The target is a YafQ family toxin from a Prevotellaceae type II toxin-antitoxin system: MELKVTTQFKKDLKRYKHHVNLMNSLEIVLCRLQEEGEVAPEYLPHPLRGDYKDCMECHVMDDFLLIWFDKSEPVIKLLRLGSHAELFGKGKKK

The starting binder is a nanobody, numbered sequentially along its chain: DVQLVESGGGLVQPGGSLRLSCAASESISGFKSFAWYRQGPGEQRELVAVILPLDTTDYADSVKGRFTISRDNAKNMVYLLMSNLRPEDTAVYYCNRYFGGPWGQGTQVTVSS

Predicted complex (target, then binder):
Amino acid sequence: MELKVTTQFKKDLKRYKHHVNLMNSLEIVLCRLQEEGEVAPEYLPHPLRGDYKDCMECHVMDDFLLIWFDKSEPVIKLLRLGSHAELFGKGKKK
Amino acid sequence: DVQLVESGGGLVQPGGSLRLSCAASESISGFKSFAWYRQGPGEQRELVAVILPLDTTDYADSVKGRFTISRDNAKNMVYLLMSNLRPEDTAVYYCNRYFGGPWGQGTQVTVSS
């Protein structure tokens, strides 16, 4: 798979660039996503609905989520990285 | 552990340009983060530039618009292109993993007329 980033994903990366554990886990997740088109089960991957139709999310660590669009094989577009509250607002999914 | 060796330093006049190279001992992936640091005389080592996953870059304010970090994963190289150099850029420059790893010897950059 080929991974591509959006402008928003780049902003999300820069926002969390100093978060060592998050960035280390993200390297592992992205490596497998490129190599196999999926993430390991411990990252709890699942499909999203509504505004994120055709997107997947996983839990990179704690309440930090990675969201990607995977309906453009062989390309995966990385959309968002952030906490659940930041990405969905309070009272939403998990 | 990835071993990193810096090279490309030298003496340059103010306003000049220089490209530093950082050779990795192992294959580097586009998902690892690398950084350039520098340490001037009597100063603490400071972050200069970082390259994050998928080539997202960020810079210290003192070098924005003048320095460019890049990588070539096929050649196992990380680069720092320095332009419009100033005397205050004089330092030993180090390449490292952004989140750890051993320090190399660095490469001296001296900006003087």

The site is mostly helical, running from target Lys10 to Gln34, with a loop at Lys17 and His18 and strand residues including Leu3 and Val5 alongside. The binder's CDR1 lies near target Glu27, Leu30 and Cys31, its CDR2 stretches from the strand across Leu13 to Lys17, and its CDR3 reaches His18, Val20, Met23 and Glu27.

All structures and binding outcomes here are computed predictions, and none comes from an assay. Each trial makes substitutions in the reference, the best binder so far, and is compared with it.

## Trial 1: position 97

For this binder, p.Arg97Thr is predicted to be binding-neutral. Arg97, in CDR3, forms a salt bridge with target Glu27, whereas threonine makes no lasting contact. Binder Phe99 meanwhile picks up target His18. Either the bridge is worth little or the new contact offsets it. The reference keeps arginine.

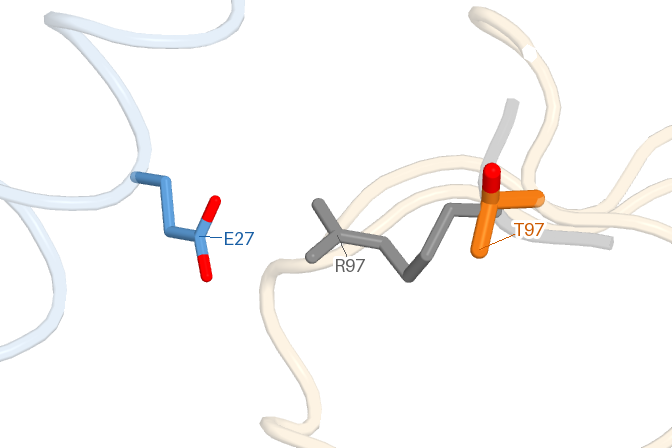
The p.Arg97Thr substitution beside target Glu27, with the old side chain gray, the new one orange and target residues blue. These views use one predicted model apiece and draw its polar contacts as dashes; the text follows the consensus of the predictions, so the two can differ.

## Trial 2: positions 33 and 58

With p.Ser33Tyr + p.Asp58Trp, predicted binding comes out far weaker than for the reference. Ser33 in CDR1 only grazes target Met23 and Glu27, while Asp58 in CDR2 pairs with target Lys17. The variant cannot be placed reliably on the target. Crowding by the rings or loss of the charge pair could be responsible, and both substitutions are dropped.

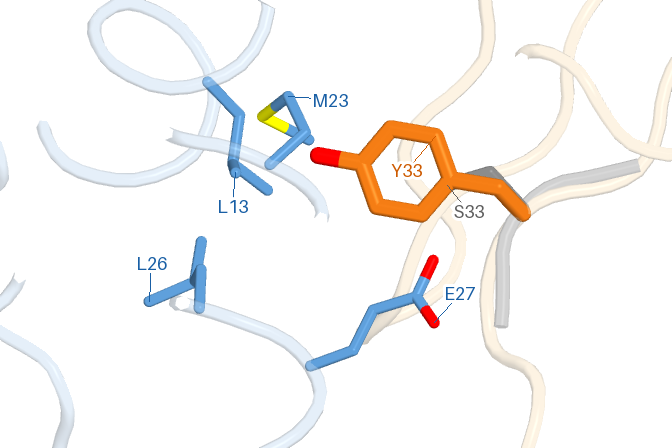
The p.Ser33Tyr substitution, laid onto the earlier pose, with target Leu13, Met23, Leu26 and Glu27.

## Trial 3: positions 31 and 56

With p.Phe31Val + p.Thr56Val applied, binding is presumably enhanced, and this variant becomes the reference. In CDR1, Phe31 spreads over target Leu3, Glu27, Leu30, Cys31 and Gln34, while valine touches just Leu30 and Cys31. In CDR2, Val56 keeps threonine's contacts with target Lys10, Leu13 and Lys14, and binder Pro53 trades target Met23 for Leu30.

Replacing threonine's hydroxyl with a methyl plausibly suits the leucine and the aliphatic stems of the lysines, though either valine could account for the gain.

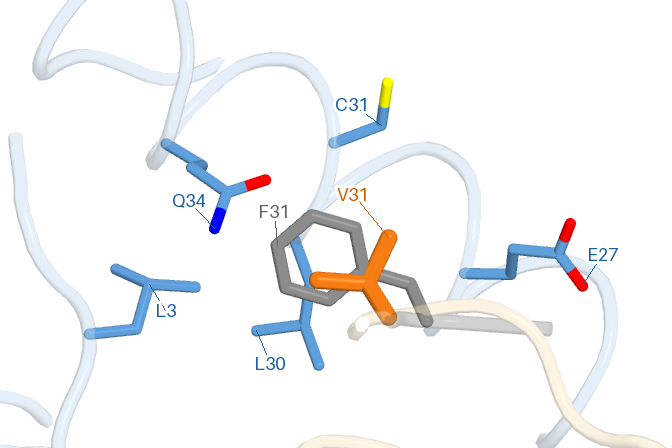
The p.Phe31Val substitution with target Leu3, Glu27, Leu30, Cys31 and Gln34.

## Trial 4: positions 52 and 99

Here p.Leu52Pro + p.Phe99Leu gives what is expected to be a much looser binder than the reference. Leu52 in CDR2 rests against target Leu13 and Lys17, and Phe99 covers target His18, Val20 and Met23. No dependable pose emerges after the change. A proline directly before Pro53 might distort CDR2, but its effect cannot be separated from that of Leu99. Neither is kept.

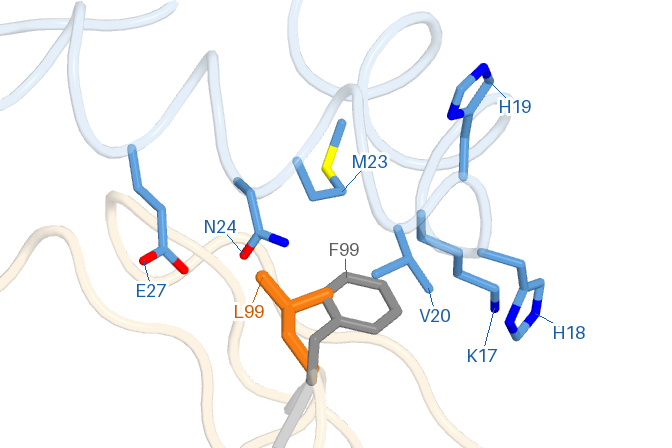
The p.Phe99Leu substitution with target residues including His18, Val20 and Met23.

## Trial 5: position 52

With p.Leu52Tyr included, the binder is predicted to underperform the reference by a wide margin. Tyrosine meets the same target residues as leucine, Leu13 and Lys17, and binder Phe99 adds target Asn24, so the contacts do not explain the drop. I suspect the position needs leucine's particular shape, which would also fit the proline result. Leu52 stays.

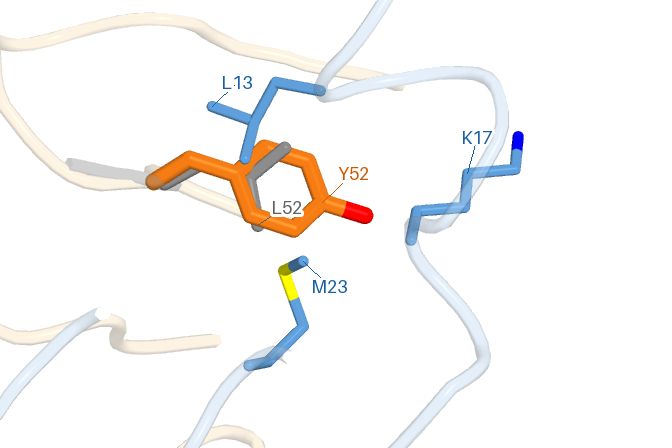
The p.Leu52Tyr substitution with target Leu13, Lys17 and Met23.

## Trial 6: position 98

The p.Tyr98Pro variant is about level with the reference in computed binding. Tyr98, in CDR3, lies against target Lys17 and hydrogen-bonds to His18, and proline sustains neither interaction. Binder Thr57 also loses its backbone hydrogen bond to target Lys14, while binder Leu52 and Pro53 gain target Lys14 and Met23, respectively. The tyrosine appears dispensable, but the reference is unchanged.

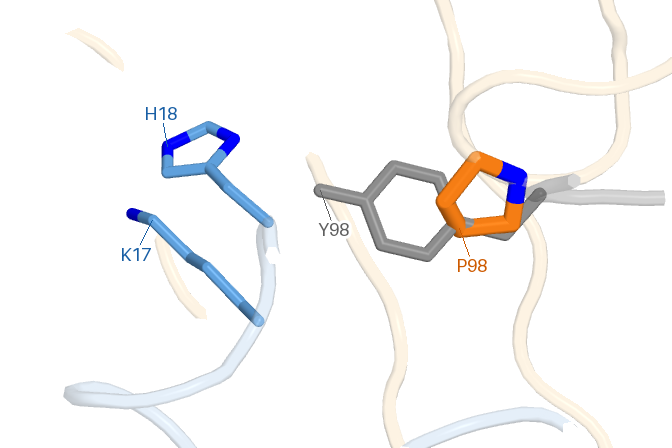
The p.Tyr98Pro substitution with target Lys17 and His18.

## Trial 7: positions 56 and 98

For this binder, p.Val56Phe + p.Tyr98Phe severely hinders predicted binding and is not adopted. Phe56 keeps target Lys10 and Lys14 but loses Leu13, and Phe98 keeps target Lys17 without the hydrogen bond to His18. Binder Leu52 loses target Lys17, and the Thr57 backbone bond goes. Since both hydrogen bonds also vanish harmlessly in trial 6, a poorly fitting ring at 56 is the likelier cause, though it is not tested alone.

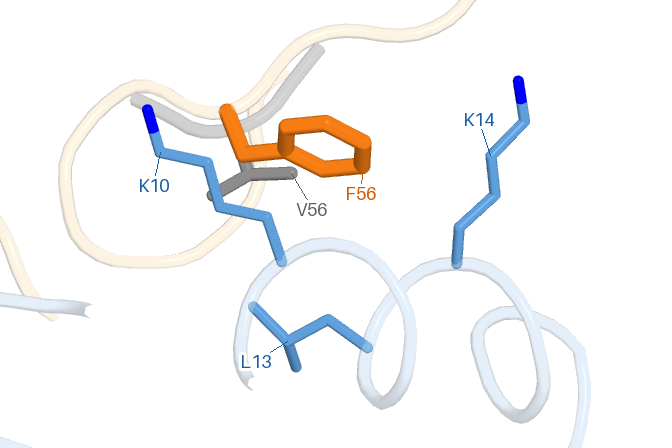
The p.Val56Phe substitution with target Lys10, Leu13 and Lys14.

## Trial 8: positions 32 and 98

With p.Lys32Glu + p.Tyr98Asn, modelled binding comes out about equal to the reference, which stands. Lys32 in CDR1 contacts target Glu27, and glutamate does too, despite bringing like charges together. Asn98 gives up tyrosine's interactions and merely brushes target Val20 and Asn24. Binder Leu52, Pro53 and Thr57 change contacts as in trial 6. Position 32 seems not to need a positive charge, although the two effects could be cancelling.

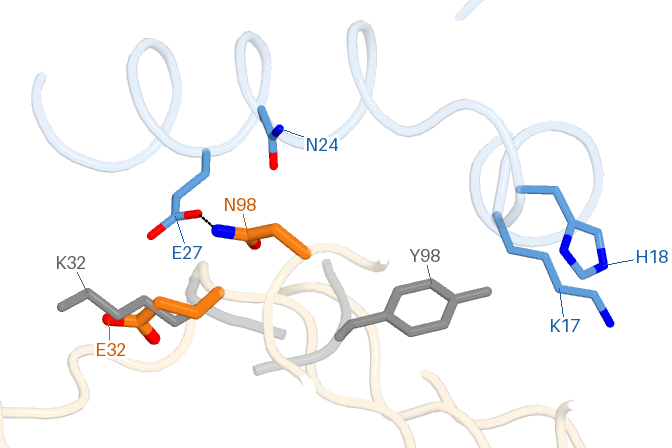
The p.Lys32Glu + p.Tyr98Asn substitutions with target Lys17, His18, Asn24 and Glu27.

## Trial 9: positions 53 and 99

With p.Pro53Asp + p.Phe99Leu applied, binding is presumably reduced. Pro53 in CDR2 sits against target Leu13 and Leu30. Aspartate retains only Leu30 and puts a carboxylate near target Glu27, an unpromising move beside a nonpolar patch. Leu99 holds target His18 and Val20 but loses Met23. Either change could be costly, and both are discarded.

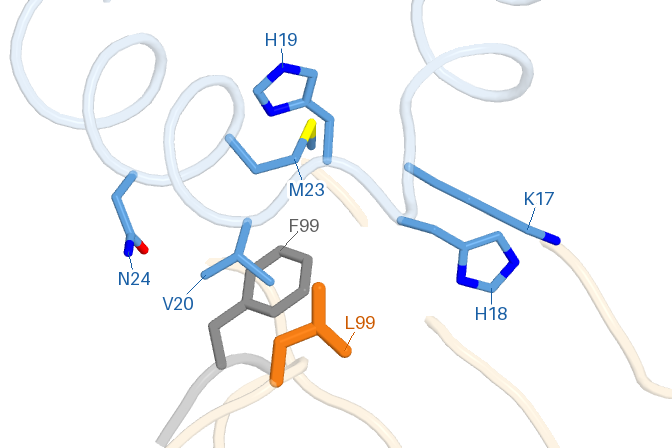
The p.Phe99Leu substitution with target His18, Val20, Met23 and neighboring residues.

## Trial 10: position 32

The p.Lys32Gln substitution yields a binder predicted to be tighter than the reference, which it replaces. Glutamine contacts target Glu27 just as lysine does, so the contacts offer no explanation. Lysine forms no salt bridge there, and a neutral amide may simply be cheaper to bury at the interface than either it or glutamate.

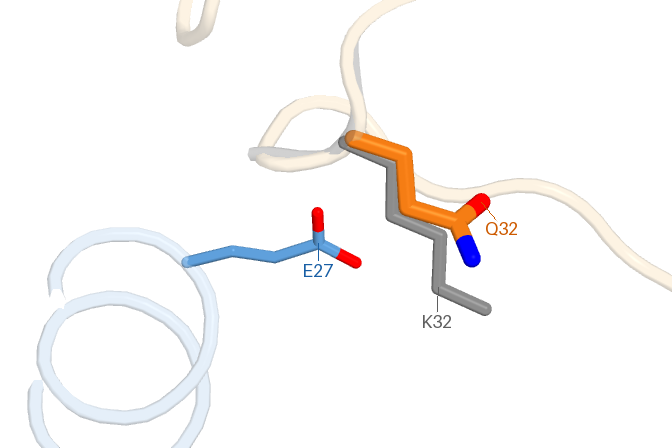
The p.Lys32Gln substitution beside target Glu27.

## Trial 11: positions 98 and 99

Carrying p.Tyr98Pro + p.Phe99Thr, the binder is expected to outbind the reference, and both substitutions go forward. Tyr98's hydrogen bonds to target His18 and the Lys17 backbone give way to light proline contacts with Lys17 and Val20. Phe99 covers target Val20 and Met23, whereas threonine meets Met23 and Asn24, a mixed surface that may suit its methyl and hydroxyl.

Elsewhere, the binder's framework Leu47 reaches target His18, and Leu52 and Pro53 gain target Lys14 and Leu13, while the Thr57 backbone bond is lost. Pro98 alone is neutral in trial 6, which points to Thr99 or to the pair acting together.

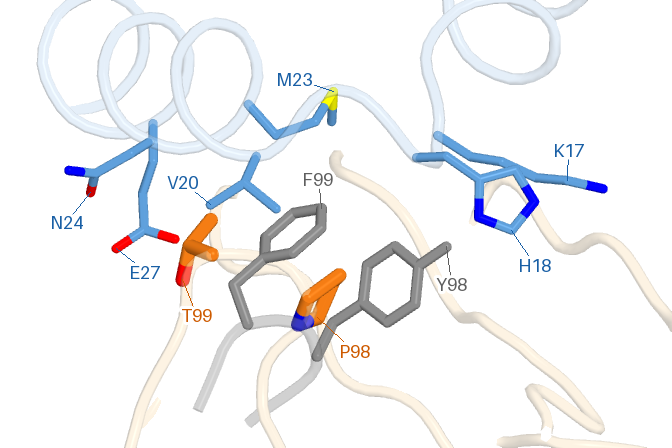
The p.Tyr98Pro + p.Phe99Thr substitutions with target Lys17, His18, Val20, Met23, Asn24 and Glu27.

## Trial 12: positions 97 and 98

The p.Arg97Thr + p.Pro98Asp variant is computed to be a weaker binder than the reference and is set aside. Thr97 again forfeits the salt bridge to target Glu27. Asp98 only skims target Lys17, forming no bridge of its own, and binder Leu47 loses target His18. Thr97 is tolerated in trial 1, so the cost may lie with Asp98, or the arginine may matter more in this altered CDR3.

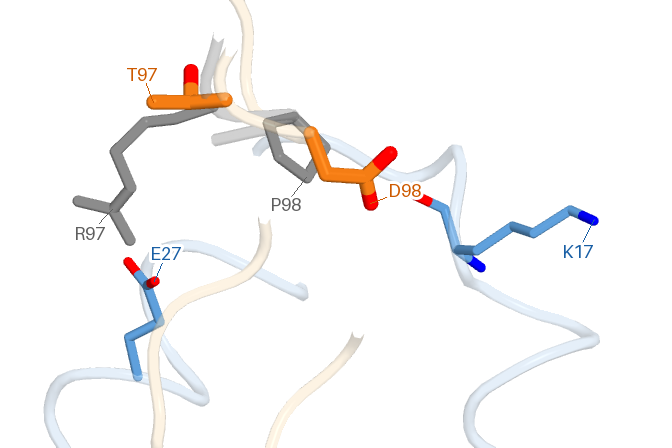
The p.Arg97Thr + p.Pro98Asp substitutions with target Lys17 and Glu27.

## Trial 13: positions 58 and 98

For this binder, p.Asp58Trp + p.Pro98Tyr hinders predicted binding, so the reference holds. Asp58 touches target Lys14 and forms a salt bridge with Lys17; tryptophan keeps only an uncharged contact with Lys17. The restored Tyr98 hydrogen-bonds to the Lys17 backbone, but binder Leu47 and Leu52 lose target His18 and Lys14. Together with trial 2, this suggests the aspartate is useful, although Trp58 never appears alone.

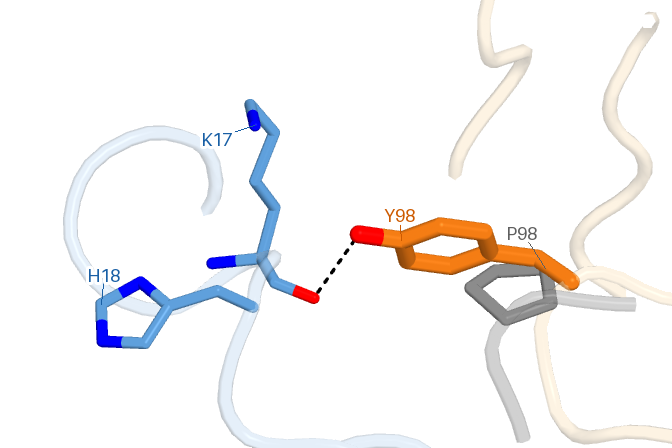
The p.Pro98Tyr substitution with target Lys17 and His18.

## Trial 14: position 53

With p.Pro53Arg, predicted binding comes out far weaker than for the reference. Proline nestles against target Leu13 and Leu30, and the arginine variant has no credible placement, even with target Glu27 nearby as a possible partner. Alongside the aspartate result, this suggests that the spot disfavors charge of either sign, or that CDR2 needs proline's rigidity. Pro53 remains.

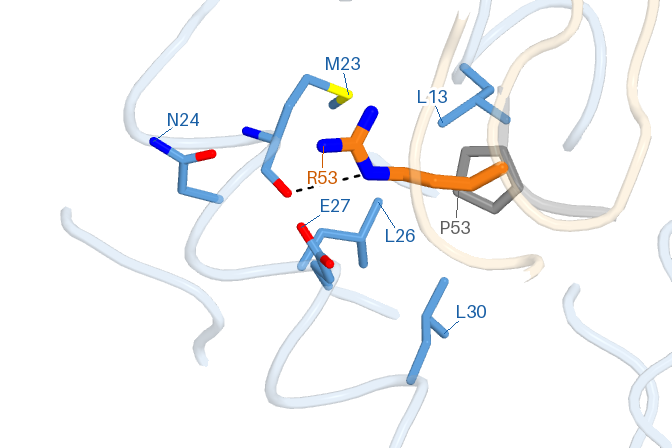
The p.Pro53Arg substitution with target residues including Leu13, Met23, Glu27 and Leu30.

## Trial 15: position 57

With p.Thr57Gln applied, binding is presumably maintained. Both residues make only glancing contact with target Lys14, so this CDR2 side chain probably contributes little. The reference retains threonine.

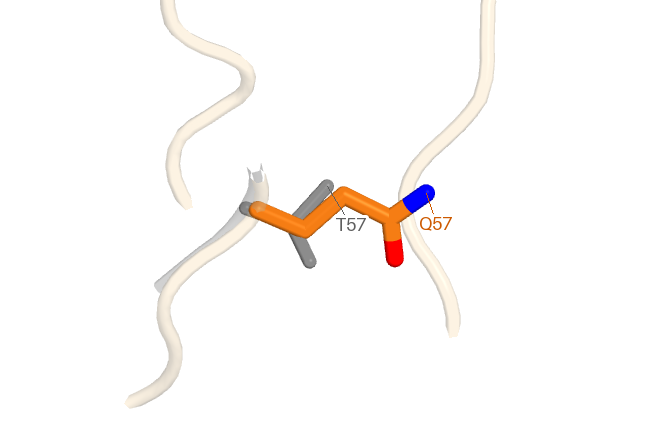
The p.Thr57Gln substitution, with no target residue close enough to be drawn.

## Trial 16: position 54

The p.Leu54Gly substitution produces what is modelled as a much looser binder than the reference. Leu54 in CDR2 lies on the target strand at Leu3 and Val5, whereas glycine scarcely reaches Val5. Removing the side chain probably uncovers a hydrophobic patch and may also loosen the loop. Leucine is kept.

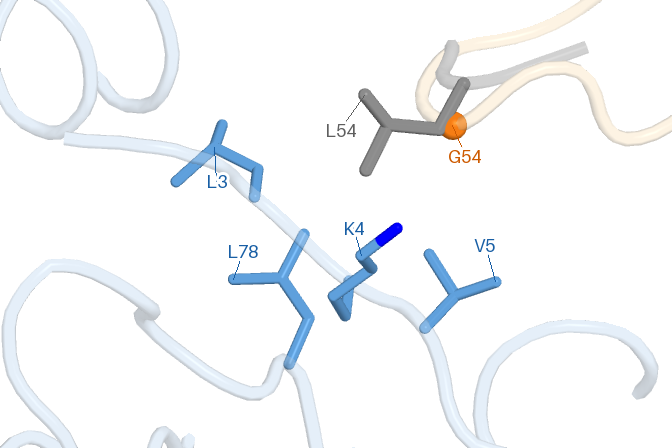
The p.Leu54Gly substitution with target Leu3, Lys4, Val5 and Leu78.

## What the target wants

The best design is the one from trial 11, carrying p.Phe31Val + p.Lys32Gln + p.Thr56Val + p.Tyr98Pro + p.Phe99Thr. It is predicted to bind far better than the starting nanobody, with a confidently modelled interface.

Its sequence is: DVQLVESGGGLVQPGGSLRLSCAASESISGVQSFAWYRQGPGEQRELVAVILPLDVTDYADSVKGRFTISRDNAKNMVYLLMSNLRPEDTAVYYCNRPTGGPWGQGTQVTVSS

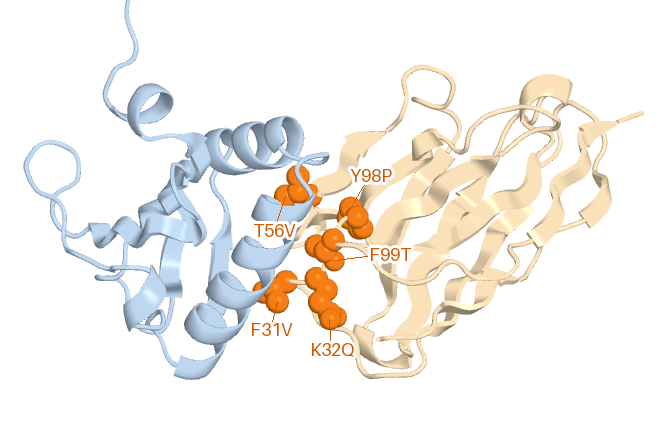
The final complex, with the target pale blue, the binder pale orange and side chains that differ from the start as orange spheres.

The predictions favor an interface carried by nonpolar CDR2 side chains of modest size: Leu52 against target Leu13, Lys14 and Lys17, Pro53 against Leu13 and Leu30, and Leu54 over Leu3 and Val5. The evidence for these is the most direct, since a single substitution at each is very costly. Binder Val56 extends this surface to target Lys10, and Val31 covers target Leu30 and Cys31, though the two are supported only as a pair.

Around that core, the predictions favor neutral Gln32 beside target Glu27 and a compact Pro98 and Thr99, with the threonine against target Met23 and Asn24. Binder Asp58 and Arg97 keep their salt bridges to target Lys17 and Glu27, although the arginine is dispensable in the starting design, and position 57 tolerates glutamine.

The changes to avoid are tyrosine at 52, charge at 53 and loss of the side chain at 54. Proline at 52, leucine at 99 and large rings at 33, 56 or 58 also look unfavorable, on the weaker evidence of combined substitutions.